The target is a STAS-like domain-containing protein from Alcaligenaceae.

Target sequence: MDIYLKEFSRSPVLGQRHTARPIRDHINAELKAGHHVMINFRGIEVTQSFADELVGALVLEHGPEVISRISFAECSEASKGILVFVIRDRVRQRAIAASQLATTGPFPFSPRPMRHIA

Starting nanobody, numbered sequentially along the chain: EVQLVESGGGVVQPGGSLRLSCVASRINISRSTMAWYRQTPGNQRDWLATIFSFGLTIYADSVKGRFTVSRDNAKNTVYLQMNSLRPEDTALYYCRDQHNQYWGQGTLVTVSS

Predicted complex (target, then binder):
Amino acid sequence: MDIYLKEFSRSPVLGQRHTARPIRDHINAELKAGHHVMINFRGIEVTQSFADELVGALVLEHGPEVISRISFAECSEASKGILVFVIRDRVRQRAIAASQLATTGPFPFSPRPMRHIA
Amino acid sequence: EVQLVESGGGVVQPGGSLRLSCVASRINISRSTMAWYRQTPGNQRDWLATIFSFGLTIYADSVKGRFTVSRDNAKNTVYLQMNSLRPEDTALYYCRDQHNQYWGQGTLVTVSS
Repeated sequence: MDIYLKEFSRSPVLGQRHTARPIRDHINAELKAGHHVMINFRGIEVTQSFADELVGALVLEHGPEVISRISFAECSEASKGILVFVIRDRVRQRAIAASQLATTGPFPFSPRPMRHIA
Repeated sequence: EVQLVESGGGVVQPGGSLRLSCVASRINISRSTMAWYRQTPGNQRDWLATIFSFGLTIYADSVKGRFTVSRDNAKNTVYLQMNSLRPEDTALYYCRDQHNQYWGQGTLVTVSS
């Protein structure tokens, strides 16, 4: 699956989360089907908000293994910097959340329950 | 068609280090998303690490902090530096071109005393 961002914008900048959501949802469907996706940035700059909704949300939902099936092509230096920040930040947040579930999840820390003596 | 050739596997003691290489041909790795996987007999291949075309690296939790993926664009080569190796790291290691979905033939790493 190849996605060209310029096909979704009349301007050289994609800046808003609501514009990202339908593109993200299409990518999400492809990732859930086990497919690889290439996103082409030729002629398009993205804001952090757009990139976070497009890709950051996918990192949070799926984690790094699934995100490794996304390729990013023809990014400007500014867009590369934004992508690096968004992906790295959301990978860290997901790892923290997973660690917190492991330490505070259903595992009981309450006093030992009353045991029935045989 | 794309060709990927892994090398650098071998036998190493627990706590040791190895550096794997993946030499690519017929693709330009500077424009590719490249990944490392490993496989034990009877199991599916497990994802370990990815280096994106723009240089960002991401890792599976099982290897984060111990393994480092890098590349040398001039040699069209991807590396996996493996430190603090454990017996459970014993596997056949593969590199992959994620977009074109090509696999190498693998290089064997054995971690045993």

Every structure and outcome here is computed, and none is measured.

## Variant 1

Would Ile58Tyr in the binder's CDR2, together with Gln98Thr in CDR3, likely compromise its hold on the target? Yes, a severe loss is predicted. Ile58 rests against the target's Pro64 and Ser68, while Gln98 hydrogen-bonds to His36 and Ser68. The variant has no reliable pose, so neither the bulkier ring nor the shorter polar side chain can be singled out.

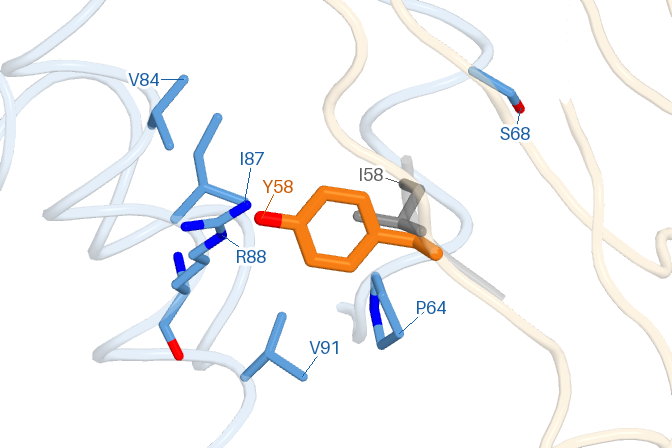
Ile58Tyr near Pro64 and Ser68, with the old side chain gray, the new one orange and target residues blue. These views use one predicted model apiece and draw its polar contacts as dashes; some don't hold up in repeat predictions, and the text doesn't count them.

## Variant 2

Is the Ile58Leu variant predicted to hold the target as well as before? Yes, and even better. Leucine keeps the contact with the target's Pro64 but leaves Ser68, whose side chain now hydrogen-bonds to the binder's Thr50 instead of Gln98. Moving the branch point outward may let this hydrophobic side chain fit the helical surface more comfortably. This becomes the working design.

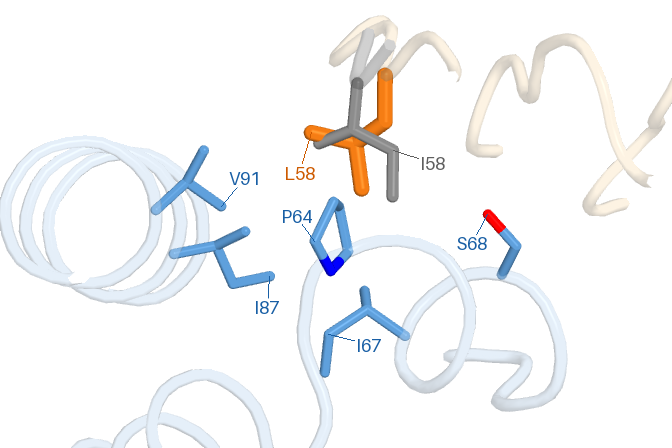
Ile58Leu near the target's Pro64, Ile67 and Ser68.

## Variant 3

How do Phe54His in CDR2 and His99Thr in CDR3 change predicted binding? They erode it sharply. Phe54 lies against the target's Phe72, Lys80, Leu83 and Val84, and His99 against Met38. A more polar ring may suit that largely hydrophobic patch poorly, but both mutations arrive together and no dependable pose emerges. Neither is kept.

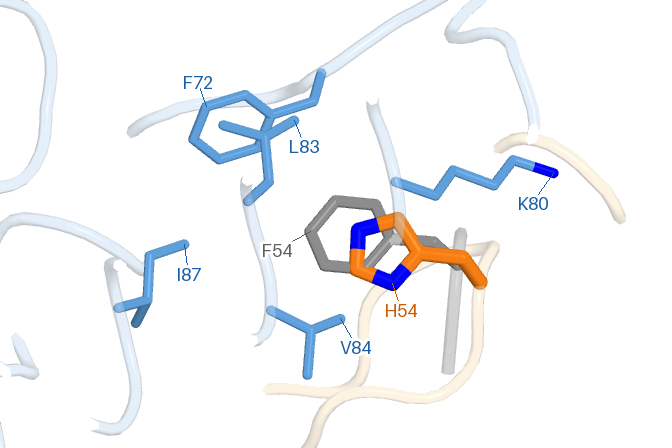
Phe54His, laid onto the earlier pose, near the target's Phe72, Lys80, Leu83 and Val84.

## Variant 4

Would Ser53Arg and Leu56Gln, both in CDR2, likely weaken the binder's grip? Yes, a large loss is expected. Ser53 hydrogen-bonds to the backbone of the target's Phe72, and Leu56 covers Val84, Ile87 and Arg88. The variant's placement is uncertain. Arginine may crowd the strand, or glutamine may be too polar for the helix face. Both are dropped.

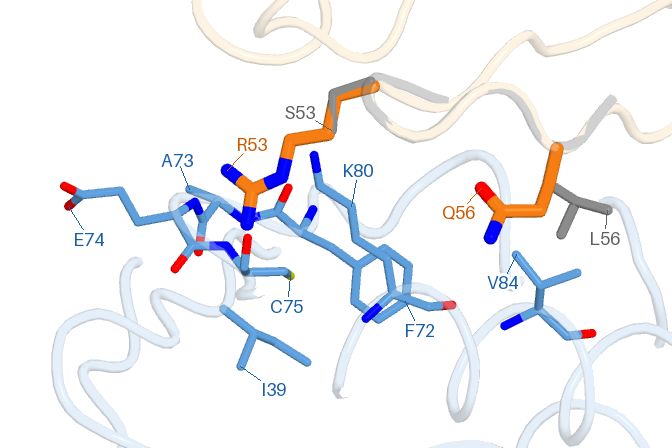
Ser53Arg and Leu56Gln, laid onto the earlier pose, near the target's Phe72, Lys80 and Val84.

## Variant 5

With Phe52Gly in CDR2 and Gln101Asp in CDR3, is the binder expected to hold on as well as before? No, far less well. Phe52 contacts the target's Ser68 and Phe72, and Gln101 contacts His36. Glycine removes a side chain and may loosen the loop, while aspartate adds charge, but without a trustworthy pose the cause stays open. The working design stands.

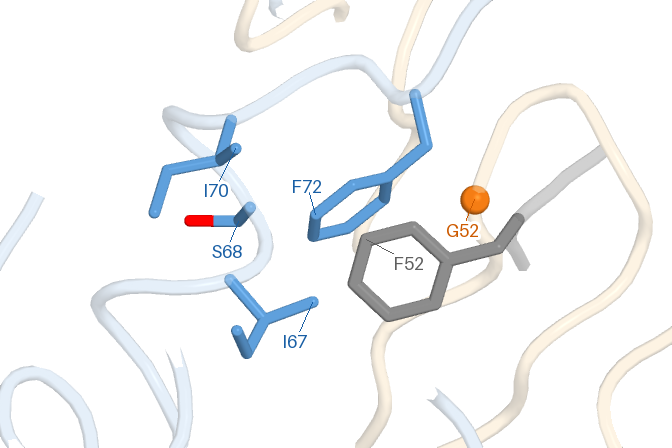
Phe52Gly near the target's Ile67, Ser68 and Phe72.

## Variant 6

What does His99Phe do to predicted binding? It weakens it greatly and is discarded. The new ring keeps histidine's contact with the target's Met38 and also reaches Ser71, while the binder's Phe54 loses Leu83. These small shifts hardly explain so large a drop, though the site may prefer a polar side chain.

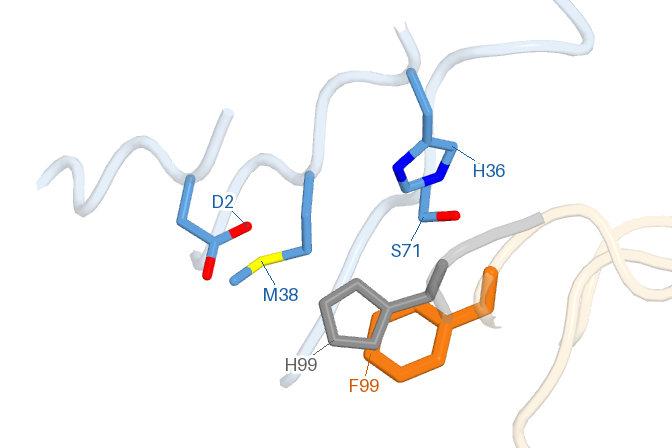
His99Phe near the target's His36, Met38 and Ser71.

## Variant 7

Would Ser53Arg paired with Gln101Glu likely compromise the hold? Yes, the predicted loss is large, and neither is kept. No credible pose remains to show what replaces Ser53's bond to the target's Phe72 backbone or Gln101's contact with His36. Arg53 has now appeared in two such variants, as has an acid at 101, so both are suspect, though neither is isolated.

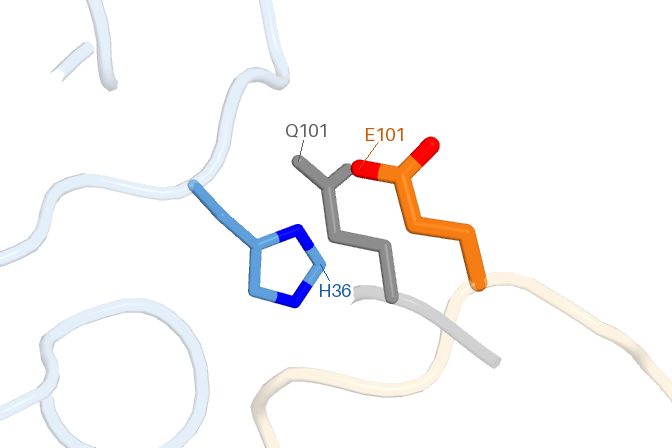
Gln101Glu beside the target's His36.

## Variant 8

Is the variant with Tyr59Asn in CDR2 and His99Arg predicted to hold on as well as before? Yes, and better still. Tyr59 makes no lasting target contact, and Asn59 only grazes Pro64. Arg99 retains the contact with the target's Met38, adds His36 and forms a salt bridge with Asp2. Its reach and positive charge plausibly help, although credit cannot be divided between the mutations. Both enter the working design.

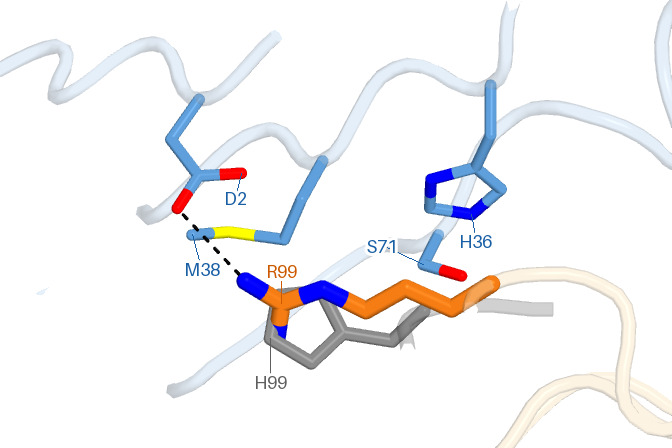
His99Arg near the target's Asp2, His36 and Met38.

## Variant 9

How does Leu58Val alter modelled binding? It erodes it, so leucine stays. Both side chains touch the target's Pro64, and the contacts alone do not explain the difference. Valine, like the original isoleucine, branches close to the backbone, a shape that may fit here less well.

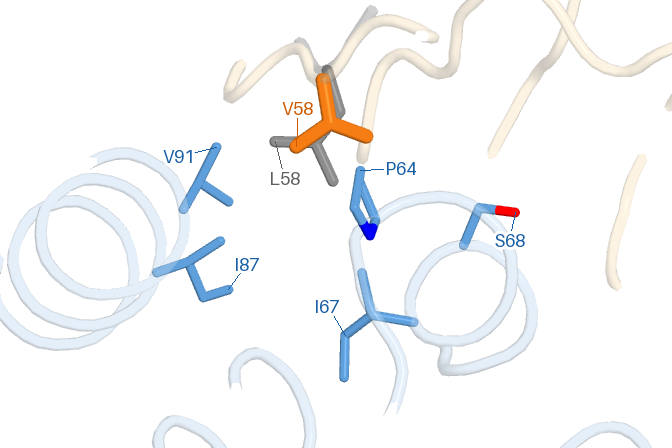
Leu58Val near the target's Pro64, Ile67 and Ile87.

## Variant 10

Would Gln98Ser likely loosen the hold? Probably not; the predicted hold stays about the same. Glutamine's hydrogen bond to the target's Ser68 backbone gives way to serine's bonds with His36 and Ser71 and a contact with Arg69. The binder's Thr33 also gains a bond to the Ile70 backbone. The exchange appears to be an even one, and the working design is unchanged.

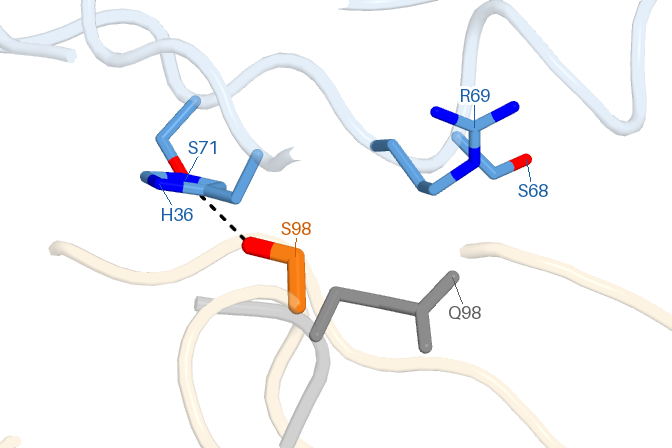
Gln98Ser among the target's His36, Ser68, Arg69 and Ser71.

## Variant 11

Is the variant with Phe54Arg and Arg99His expected to keep as good a hold? No, it holds far less well and is set aside. It gives up both the ring on the target's Phe72, Leu83 and Val84 and the arginine paired with Asp2, and finds no reliable pose. Earlier designs dock with His99, so suspicion falls mainly on placing a charge in the hydrophobic patch, near the target's positive Lys80.

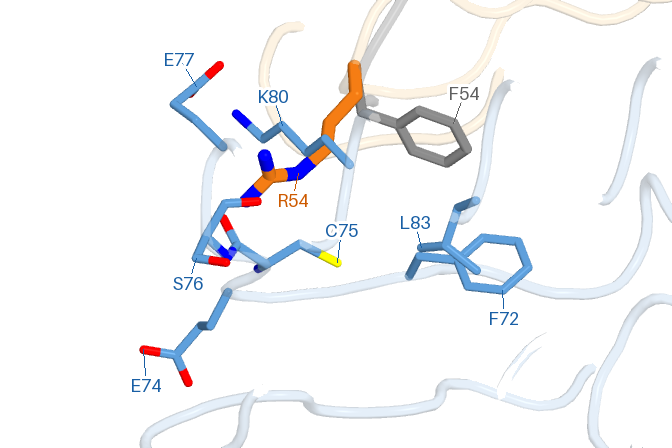
Phe54Arg, laid onto the earlier pose, near the target's Phe72, Lys80 and Leu83.

## Variant 12

How do Phe52Thr and Gln101Gly affect predicted binding? They reduce it sharply, and the pair is dropped. Phe52 lies against the target's Ile67, Ser68 and Phe72, whereas threonine just brushes Ile67. Gly101 loses glutamine's faint contact with His36. The binder's Thr33 and Leu58 gain contacts, but Thr50 loses its bond to Ser68, and Arg99 parts from Asp2 and Met38. Either mutation could be responsible.

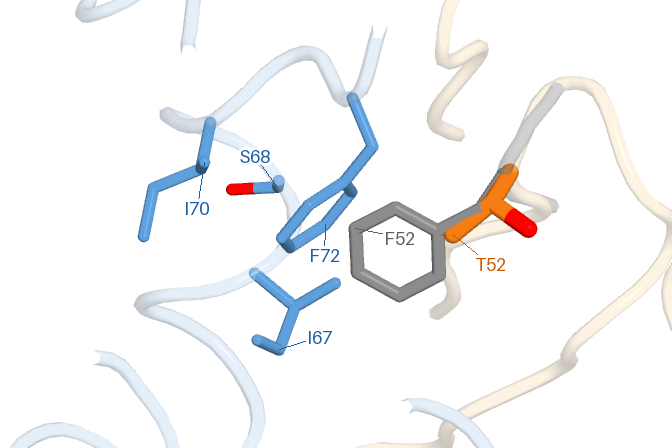
Phe52Thr near the target's Ile67, Ser68 and Phe72.

## Variant 13

Would Thr33His in CDR1 likely compromise the hold? Yes, severely, in the prediction. Thr33 hydrogen-bonds to the target's Ser71, and with histidine the binder has no convincing pose. Since this is the only mutation, the position clearly matters; the ring is probably too bulky so close to the target's strand. Threonine stays.

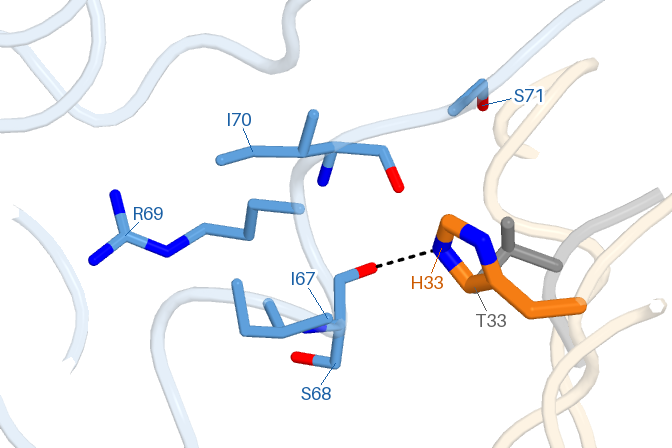
Thr33His near the target's Ser68, Ile70 and Ser71.

## Variant 14

With Asn28Asp in CDR1 and Gln98Ser, is the binder predicted to hold on as well as before? Yes, about as well. Neither residue at 28 engages the target steadily. Ser98 trades the bond to the target's Ser68 backbone for contact with Arg69. The binder's Thr33 bonds to the Ile70 backbone and Phe54 reaches Ile87, while Arg99 leaves Met38. The outcome matches Gln98Ser alone, suggesting that Asn28Asp matters little. Neither is adopted.

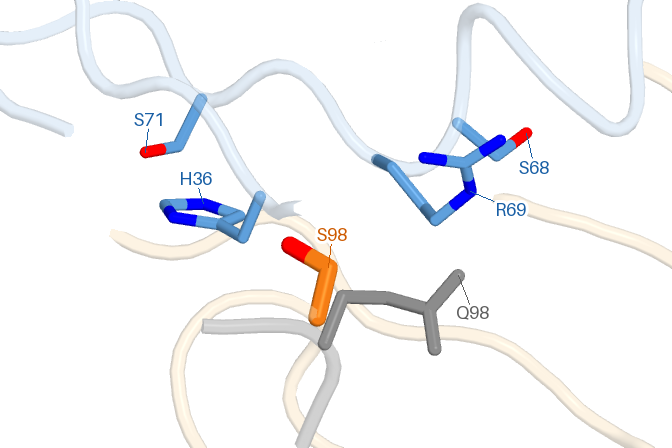
Gln98Ser beside the target's Ser68 and Arg69.

## Variant 15

What does Phe52Met do to modelled binding? It erodes it, and is not kept. Methionine retains the target's Ile67 and Phe72 and exchanges Ser68 for Ile87, while the binder's Thr33 and Leu58 gain contacts. However, Thr50, Ser53 and Gln98 lose their hydrogen bonds to the target's Ser68 and Phe72. The added packing apparently fails to make up for them.

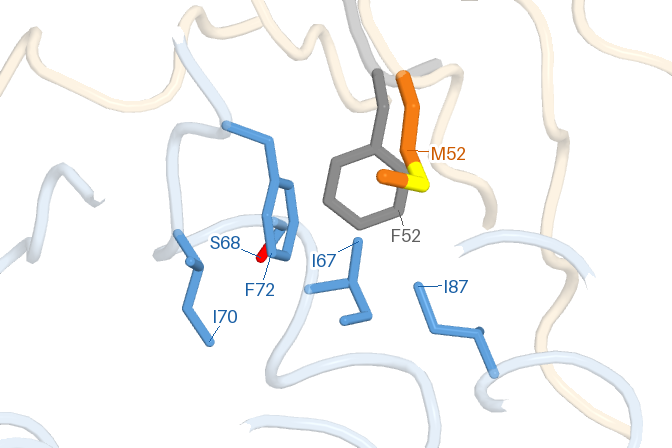
Phe52Met near the target's Ile67, Phe72 and Ile87.

## Variant 16

Would Phe52Thr combined with Gln98Ser likely compromise the hold? Unlikely; it is predicted to tighten. Thr52 only skims the target's Ile67 and Phe72, where the ring made fuller contact. Ser98 gives up the Ser68 backbone bond, meets Arg69 and bonds to Ser71. The binder's Thr33 gains Ser68 and a bond to the Ile70 backbone, and framework Tyr37 replaces Thr50 in bonding to Ser68. Arg99 loses Asp2 and Met38, so that salt bridge seems dispensable.

Gln98Ser alone is neutral, and Phe52Thr fares poorly alongside Gln101Gly, so the benefit may depend on this pairing, with two small side chains letting the surfaces settle together. Both join the working design.

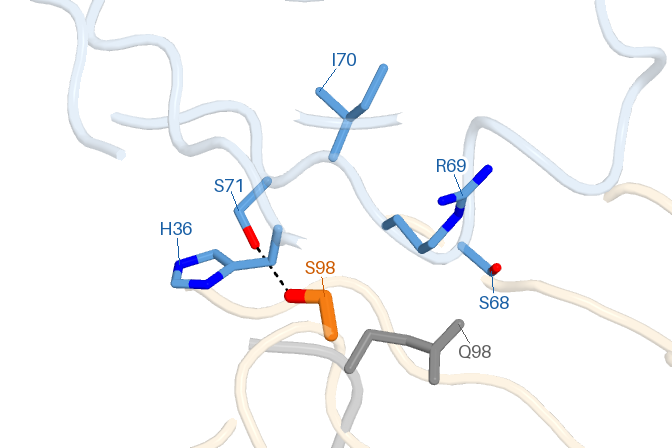
Gln98Ser near the target's Ser68, Arg69, Ile70 and Ser71.

## Variant 17

Is the variant with Thr50Ile in CDR2 and Ser98Gly expected to hold on as well as before? Yes, about equally. Ile50 keeps threonine's contacts with the target's Ile67 and Ser68 and adds Glu65, and the binder's Thr33 reaches Ile67. Gly98 loses Arg69 and the bond to Ser71, lightly touching His36 and Ser68 instead. Extra packing may offset the lost bond. The working design stands.

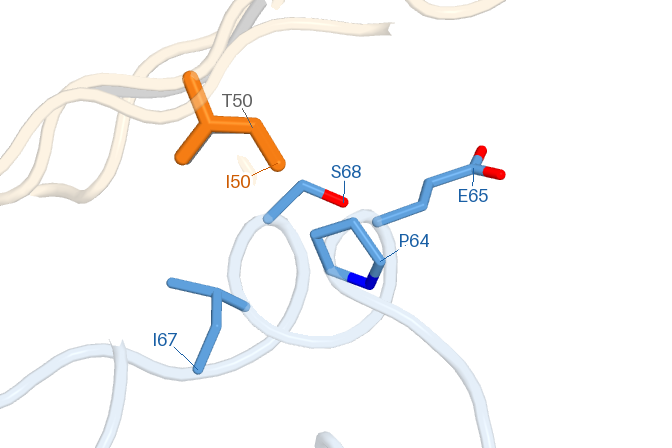
Thr50Ile near the target's Glu65, Ile67 and Ser68.

## What the target wants

The best design is variant 16, carrying Phe52Thr, Ile58Leu, Tyr59Asn, Gln98Ser and His99Arg. It has a confidently modelled interface and is predicted to bind far better than the starting nanobody.

Final sequence: EVQLVESGGGVVQPGGSLRLSCVASRINISRSTMAWYRQTPGNQRDWLATITSFGLTLNADSVKGRFTVSRDNAKNTVYLQMNSLRPEDTALYYCRDSRNQYWGQGTLVTVSS

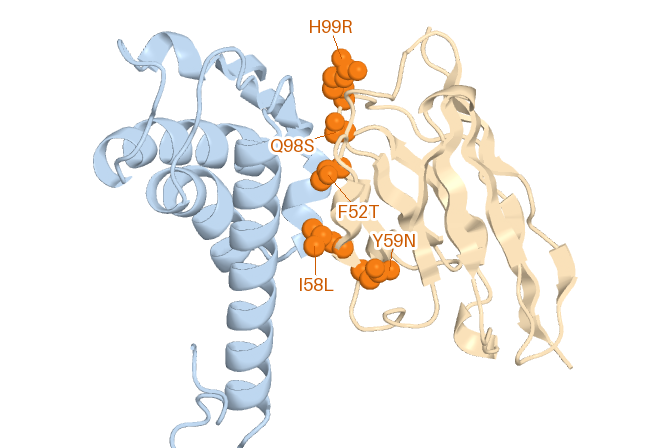
The final complex, with the target pale blue, the binder pale orange and side chains that differ from the start as orange spheres.

The predictions favor hydrophobic side chains against the target's helices. The binder's Phe54 covers Phe72, Lys80, Leu83 and Val84; Leu56 covers Val84, Ile87 and Arg88; and Trp47 meets Pro64 and Glu65. At 58, against Pro64, Ile67 and Ile87, leucine outperforms isoleucine and valine.

Along the target's Ser68 to Phe72 stretch, they favor small polar residues: Thr33 and Ser53 bonding to the backbone, and Thr52 paired with Ser98, with Tyr37 supplying a bond to Ser68. Arginine suits position 99, beside His36, even without a lasting salt bridge.

The predictions argue against histidine at 33, methionine at 52, valine at 58 and phenylalanine at 99. Polar replacements at 54 or 56, arginine at 53, glycine at 52, and acids or glycine at 101 also look risky, though each is tested only alongside another mutation.